Engineer: The site mixes greasy strand residues with charged side chains, including several arginines, so a binder has to reconcile hydrophobic packing with polar chemistry. The target is an RNA-binding S4 domain-containing protein from Hyphomicrobiales, and the binder is an antibody Fv.

Target: MDRQRLDKWLWHARIVKTRVDAAALVAKGRVRINGMRQTSPGHAVKADDVLTIALDSRVRVLKVTGFVDRRGDAAAGRAIYADLQTPPE

Starting design: VH: QVQLQQSGPRLVRPSQTLSLTCAISGDSISKKYVMWSWIRQSPSRGLEWLGRTALYWKRPNDYAVSVKSRITVNPDTSRNQFTLQLNSVTPEDTALYYCARMETEDLDFPFDYWGQGTLVTVSS VL: QSALTQPASVSGSPGQSITISCTGTSSASRRFFGFSWYQQHPDKAPKVLLYDVNQRPSGVSSRFSGSKSGNTASLTISGLQAEDQADYHCSSADYNFRAVFGGGTKLTVL

Predicted structure:
């Protein structure tokens, strides 16, 4: 698997609780792929894409590192991205 | 309609603490997707971002590495303002200090509103 | 040692077009997204001219335009006017939204 729908990937990565919420987040213009706003929930993401995601309580910046074919546990979700933000020191 | 009004002393002695206040009108310090920053300007270094507070985040503060050991930015929701404290100042901290708002909602990060600036001189 | 490099000065005559460049280091190109430009007249606070490379806030003249190619953002001012004489600063942010600024460019209108 070398690509996946943006909304599905966000849900699989556990960035958003439900697939419907993931699609809504994208449609509202809250996600950029490699700096470009993406409003189509079905737009494909690929490995090494950098996602910027405006959530209610924070903005996240994630590099796509993999894909899964089902939503697993929290560890499975973390395994498909690298968090590019450094914690405040 | 957003306005940022700065106040604070203009002369600070070496080794003391520089303290400035930025009062916000026409907006809320707690507004989602908005970050509140201190930025300074000197002839030798130009514009230099110092740090921010962003109350919509769980860990709202972040600081430039160059000043991280000496700086605090404190929000005050009751007065709708935020402060800069910079400890142990030296003459190299002499600069024109600005507060500014960064808008992040559309993930485009402009500093869209700036305070009027406060020239702070660090001298004996 | 700014991560964004601008020329120290540029000049032009009324009516001309000029371009001011802002170049990030090649090693930092994937860490920066969104470029903004600020105009600063003497004794005034900076004012945003452009954000997200080429977006103009309400009230900013269409004579100001922006572009980006690779790690270099460009501000173009067409139809130069005397009031365009000012300092111009580019800015971007890292993945933690820590802003960085270029060294600034002094524009002289002759």
């Amino acid at each position: 698997m070398d690509r996946q729908r943006l909304d599905k990937w966000l849900w699989h990565a556990r960035i958003v609780k439900t697939r419907v919420d993931a699609a809504a987040l994208v449609a509202k213009g809250r996600v950029r792929i490699n700096g470009m706003r993406q409003t189509s929930p079905g737009h494909a993401v690929k490995a090494d894409d950098v996602l910027t995601i405006a959530l209610d309580s924070r903005v996240r910046v994630l590099k796509v590192t993999g894909f899964v074919d089902r939503r697993g546990d929290a560890a499975a979700g973390r395994a498909i991205y690298a968090d590019l933000q450094t914690p405040p020191e | 309609q957003v306005q940022l009004q700065q106040s604070g002393p203009r002369l600070v002695r070496p080794s003391q603490t520089l303290s400035l206040t930025c009062a916000i009108s026409g907006d809320s310090i707690s507004k989602k997707y908005v970050m509140w920053s201190w930025i300074r300007q000197s002839p030798s270094r130009g514009l230099e971002w110092l740090g921010r507070t962003a109350l919509y985040w769980k860990r709202p503060n972040d600081y430039a590495v160059s000043v991280k050991s000496r700086i605090t930015v404190n929000p005050d929701t009751s007065r709708n303002q935020f402060t800069l404290q910079l400890n142990s100042v030296t003459p190299e901290d002499t600069a024109l200090y600005y507060c500014a708002r960064m808008e992040t909602e559309d993930l485009d990060f402009p500093f869209d509103y700036w305070g009027q600036g406060t020239l702070v001189t660090v001298s004996s | 040692q700014s991560a964004l490099t601008q020329p120290a000065s540029v000049s032009g005559s009324p009516g001309q077009s000029i371009t001011i460049s802002c170049t990030g280091t090649s090693s930092a190109s994937r860490r920066f997204f969104g470029f903004s430009w600020y105009q600063q007249h003497p004794d005034k606070a900076p004012k945003v001219l452009l954000y997200d490379v080429n977006q103009r806030p309400s009230g900013v003249s269409s004579r100001f335009s922006g572009s980006k190619s690779g790690n270099t953002a460009s501000l173009t001012i067409s139809g130069l006017q005397a009031e365009d004489q000012a300092d111009y600063h580019c800015s971007s942010a890292d993945y933690n939204f820590r802003a960085v600024f270029g060294g600034g460019t002094k524009l002289t209108v002759l």

Analyst: Structures and binding outcomes here are all predictions, with nothing measured. Numbering runs sequentially along each chain rather than by an antibody scheme.

Engineer: What does heavy-chain E105D + light-chain R98W do? E105 forms a salt bridge with target R30, and R98 grazes target T86.

Analyst: It is predicted to be strongly deleterious. No reliable complex emerges. Aspartate may be too short, or tryptophan too bulky.

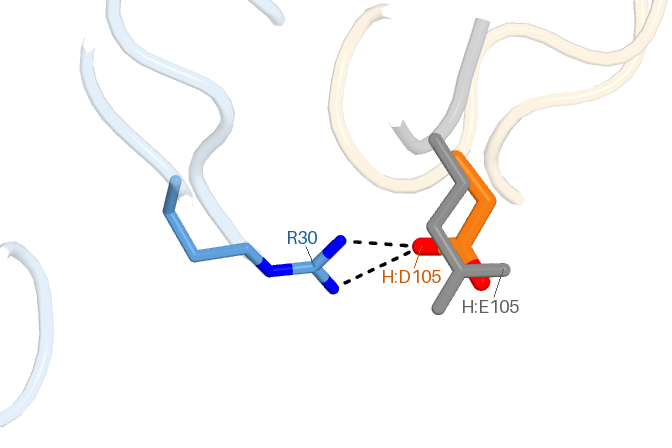
Heavy-chain E105D near target R30, with the old side chain gray, the new one orange and the target blue. In every panel, a dashed line is a polar contact in that particular model; the text follows the consensus of the predictions, so the two can differ.

Engineer: And heavy-chain L107I + light-chain F33Y? L107, in CDR-H3, nestles among target V31, R32, T52, A54 and V59, while F33 brushes T52.

Analyst: The pair is predicted to impair binding severely, and its placement is uncertain. Isoleucine branches nearer the backbone and may fit poorly, though tyrosine could also be responsible.

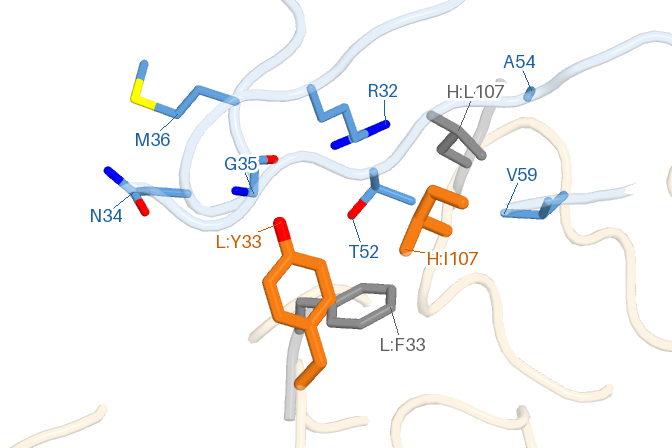
Heavy-chain L107I + light-chain F33Y, with target residues including R32, T52, A54 and V59.

Engineer: How about heavy-chain T104I + D106N? T104 has no stable contact, and the D106 backbone hydrogen-bonds to target R32 and R37.

Analyst: The predicted effect is positive, and this becomes the working design. N106 keeps those bonds, and I104 just reaches target V59. These small changes don't clearly explain the gain.

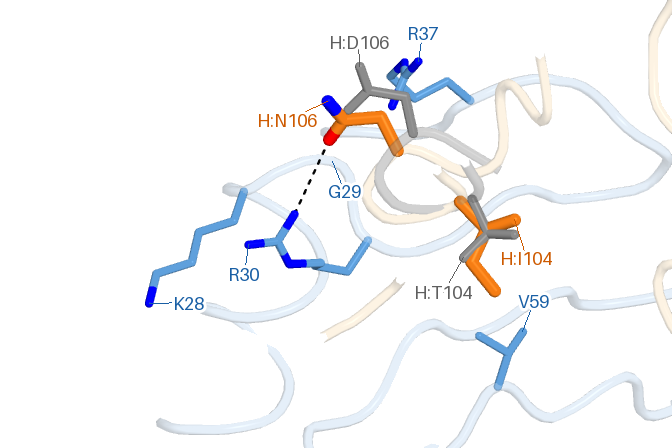
Heavy-chain T104I + D106N, with target residues including R30, R37 and V59.

Engineer: Heavy-chain K32, in CDR-H1, makes a salt bridge with target D56. What about K32H?

Analyst: That is predicted to be deleterious. Histidine hardly meets D56, and heavy-chain R59 loses its packing against target P88. A shorter, mostly uncharged side chain probably cannot replace lysine here.

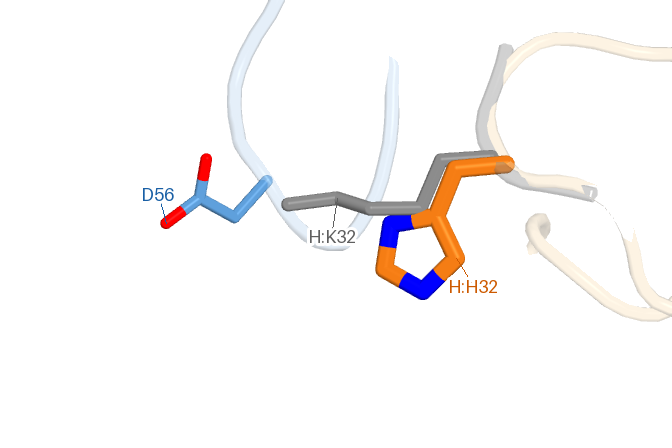
Heavy-chain K32H beside target D56.

Engineer: Take heavy-chain N106D + light-chain Q55E. N106 has those backbone bonds to target R32 and R37, while Q55 makes no lasting contact.

Analyst: This variant is inferior by the score. D106 bonds only to R32, E55 stays unengaged, and heavy-chain Y56 loses a hydrogen bond to the target L55 backbone. Adding negative charge does not automatically seem to suit an arginine-rich site.

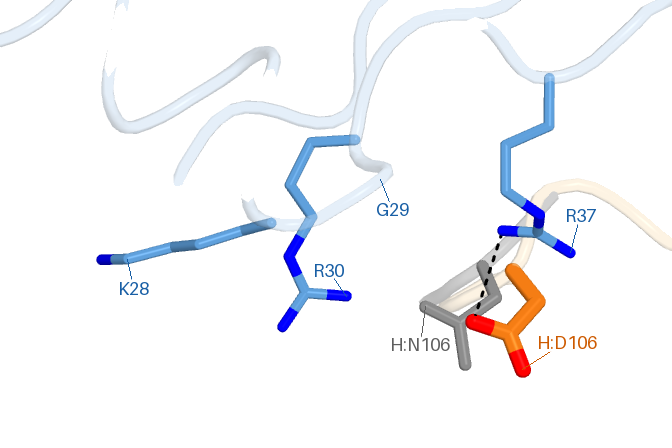
Heavy-chain N106D with target K28, G29, R30 and R37.

Engineer: Light-chain F97, in CDR-L3, rests against target V59. What happens with F97L?

Analyst: It is predicted to improve binding and joins the working design. Leucine still packs against V59, although heavy-chain D108 loses salt bridges to target R32 and R37. The smaller aliphatic side chain may fit the valine more comfortably.

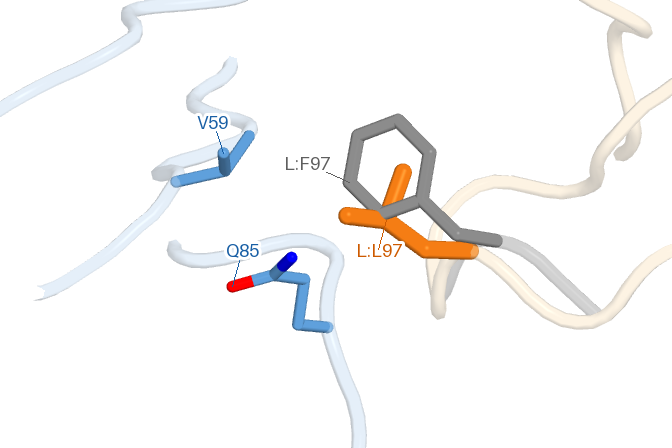
Light-chain F97L with target V59 and Q85.

Engineer: And heavy-chain R59Q + P60M, in CDR-H2? R59 sits near the like charge of target R58, and P60 has no consistent contact.

Analyst: The predicted effect is negative. Neither new residue engages the target, and despite gains elsewhere, light-chain N96 loses a hydrogen bond to target T86. Removing proline may loosen the loop, outweighing any relief from repulsion.

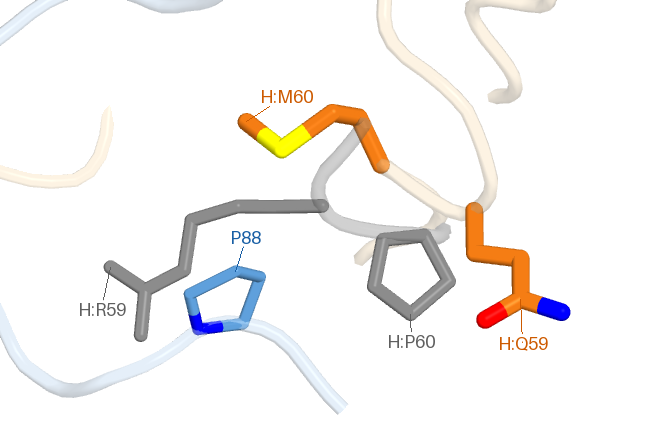
Heavy-chain R59Q + P60M near target P88, with the old binder overlaid on the new pose.

Engineer: What of heavy-chain W57R + light-chain D52G? W57 lies against target R58 and V59, and D52 forms a salt bridge with target R32.

Analyst: Together they are predicted to impair binding. R57 pairs with target E89 instead, and G52 has no partner. The new salt bridge probably fails to repay the lost packing and charge pairing.

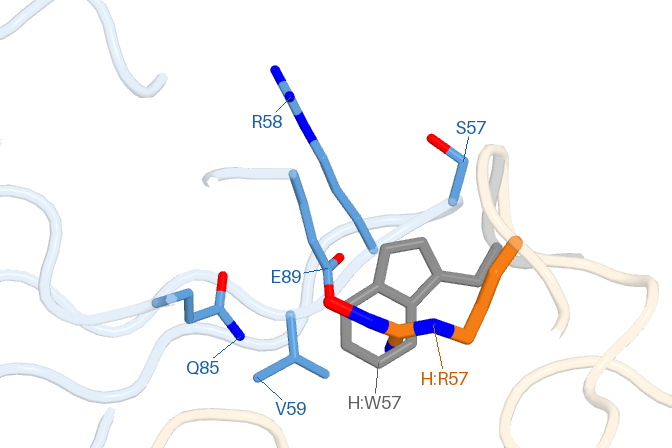
Heavy-chain W57R with target residues including R58, V59 and E89.

Engineer: Back at the salt bridge to target D56, how does heavy-chain K32N fare?

Analyst: It is inferior by the score. Asparagine holds no steady contact. Alongside histidine, it suggests that lysine's reach and charge matter.

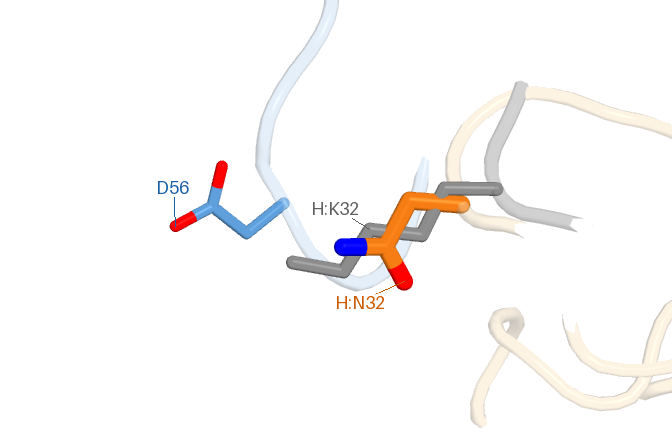
Heavy-chain K32N beside target D56.

Engineer: What about heavy-chain R59W, replacing the arginine close to target R58?

Analyst: It is predicted to be neutral, so the working design stays. Tryptophan packs against target R58, P87 and P88, but heavy-chain K32 loses its bridge to target D56. Gain and loss may cancel.

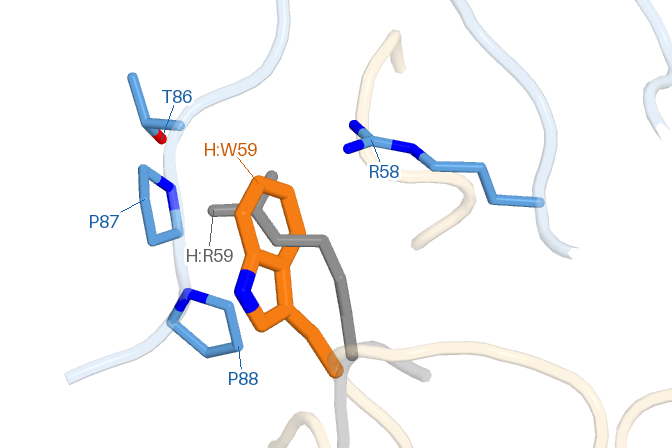
Heavy-chain R59W with target R58, T86, P87 and P88.

Engineer: And heavy-chain R59F + light-chain N96Q? R59 neighbors target R58, while N96 touches target Q85 and hydrogen-bonds to T86.

Analyst: This pair is predicted to be deleterious. Phenylalanine meets the same residues as tryptophan, and glutamine keeps asparagine's interactions, so the contacts don't explain the result.

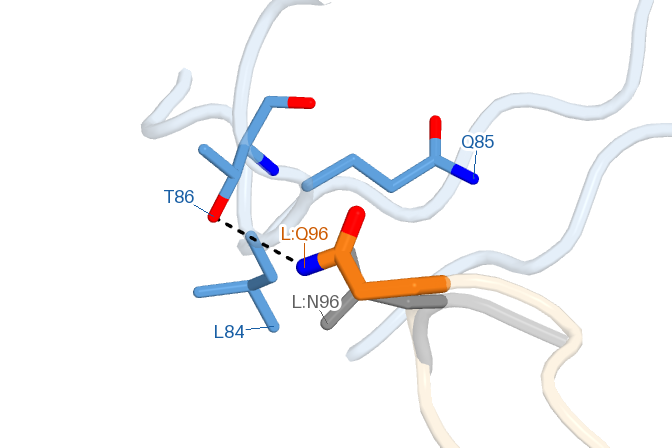
Light-chain N96Q with target L84, Q85 and T86.

Engineer: Consider heavy-chain L107K + light-chain F33W. L107 covers the strand patch around target V31 and A54, and F33 skims target T52.

Analyst: The predicted effect is strongly negative, with no dependable pose. Burying a charge on that largely nonpolar patch is plausibly costly, but the larger tryptophan might also interfere.

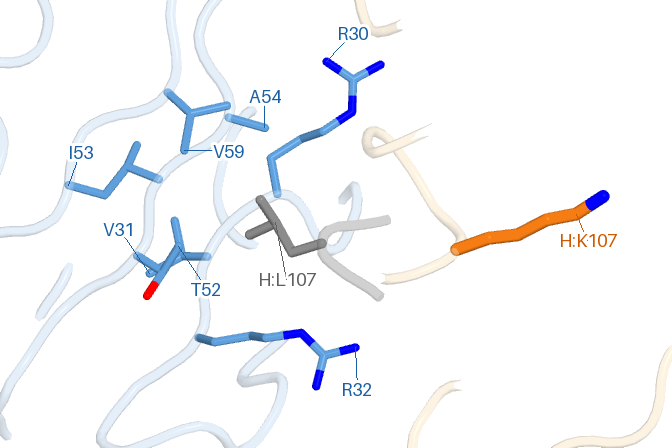
Heavy-chain L107K overlaid on the earlier design's pose, with target residues including V31, T52, A54 and V59.

Engineer: How about heavy-chain Y33E + light-chain Y95W? Y33 hydrogen-bonds to target D56, and Y95 packs against target V61 and L84.

Analyst: That variant is far inferior by the score. W95 keeps the tyrosine's contacts, and E33 forms a salt bridge with target R30. However, heavy-chain K32 loses its bridge to target D56, and heavy-chain N106 its bond to target R32. Glutamate may disturb this polar network, though neither mutation is isolated.

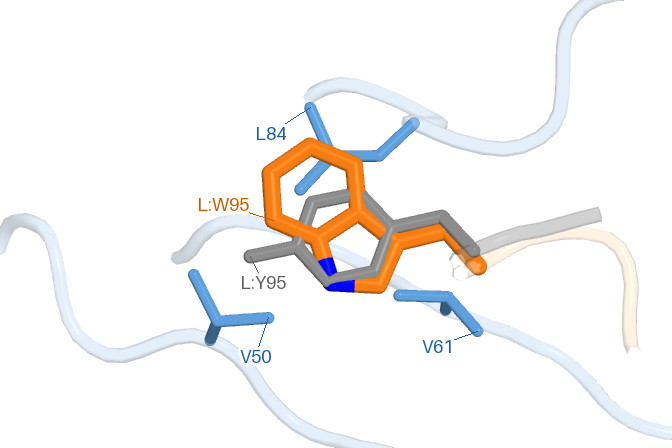
Light-chain Y95W with target V50, V61 and L84.

Engineer: What follows from heavy-chain Y56F + light-chain F33Q? Y56 lies against target D56 and S57, and F33 lightly touches target T52.

Analyst: The combination is predicted to impair binding. Q33 gains a hydrogen bond to T52, but F56 only grazes its partners, and heavy-chain N106 loses its bond to target R32. The tyrosine hydroxyl may help seat CDR-H2, or glutamine may displace CDR-H3.

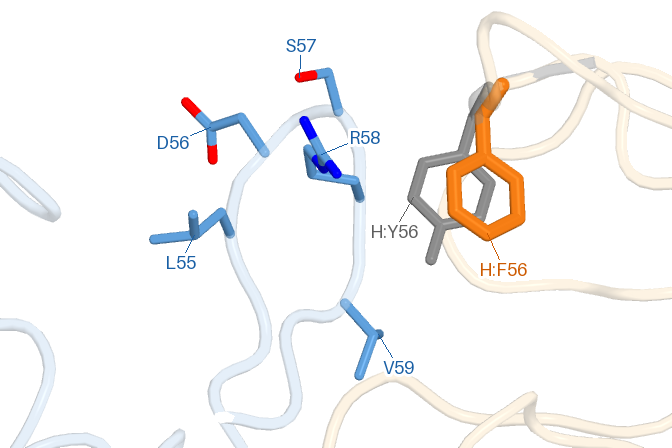
Heavy-chain Y56F with target L55 through V59.

Engineer: And light-chain G34V + N54S? Neither original residue, in CDR-L1 and CDR-L2 respectively, has a stable target contact.

Analyst: This is predicted to be beneficial, and both mutations are kept. V34 brushes target R32, S54 remains unengaged, and heavy-chain L107 gains packing against target I53. Valine might brace CDR-H3, but the credit cannot be divided.

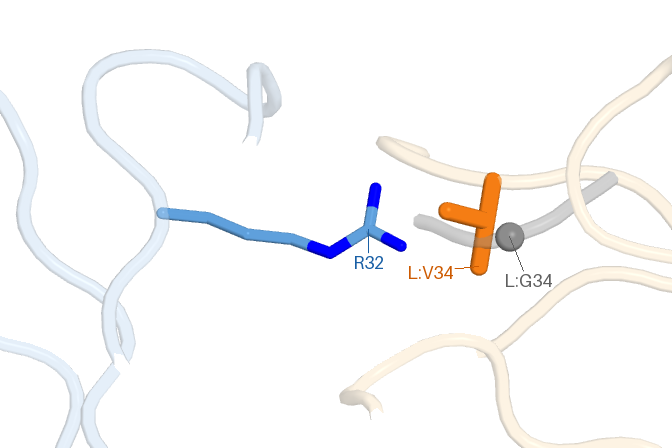
Light-chain G34V beside target R32.

Engineer: Which design comes out best overall?

Analyst: The one carrying heavy-chain T104I + D106N and light-chain G34V + N54S + F97L. It is far superior to the start by the score, and its interface is confidently predicted.

Final design: VH: QVQLQQSGPRLVRPSQTLSLTCAISGDSISKKYVMWSWIRQSPSRGLEWLGRTALYWKRPNDYAVSVKSRITVNPDTSRNQFTLQLNSVTPEDTALYYCARMEIENLDFPFDYWGQGTLVTVSS VL: QSALTQPASVSGSPGQSITISCTGTSSASRRFFVFSWYQQHPDKAPKVLLYDVSQRPSGVSSRFSGSKSGNTASLTISGLQAEDQADYHCSSADYNLRAVFGGGTKLTVL

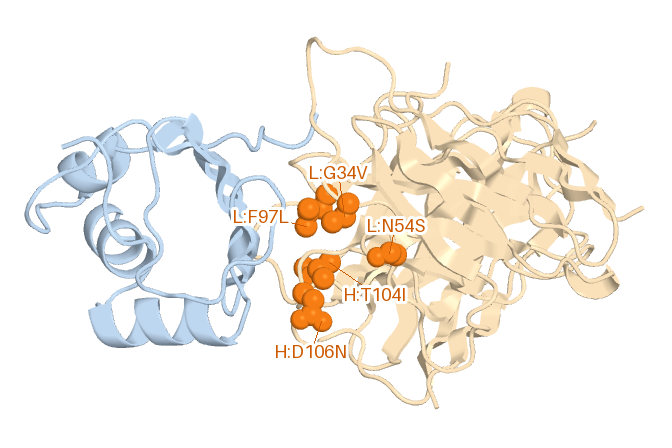
The final complex, with the target pale blue, the binder pale orange and side chains changed from the start as orange spheres.

Engineer: So what does this target want from a binder?

Analyst: The predictions favor nonpolar packing on the strands, surrounded by well-placed polar partners. Heavy-chain L107 covers the patch around target V31, A54 and V59. Heavy-chain W57 and light-chain L97 also meet V59, with leucine preferred to phenylalanine at the latter position. Light-chain Y95 covers target V50, V61 and L84.

Around them, heavy-chain K32 pairs with target D56, heavy-chain E105 with target R30, and light-chain D52 with target R32. The long, positive lysine has the clearest support, from single mutations. Heavy-chain Y33, Y56 and N106 and light-chain N96 add hydrogen bonds.

The predictions disfavor shorter, neutral replacements for that lysine. More tentatively, since the mutations come in pairs, they argue against branching near the backbone or charge at heavy-chain 107, shortening heavy-chain E105, and swapping interface aromatics for charged residues. They favor modest adjustments that preserve this network, as extra contacts alone do not ensure better predicted binding.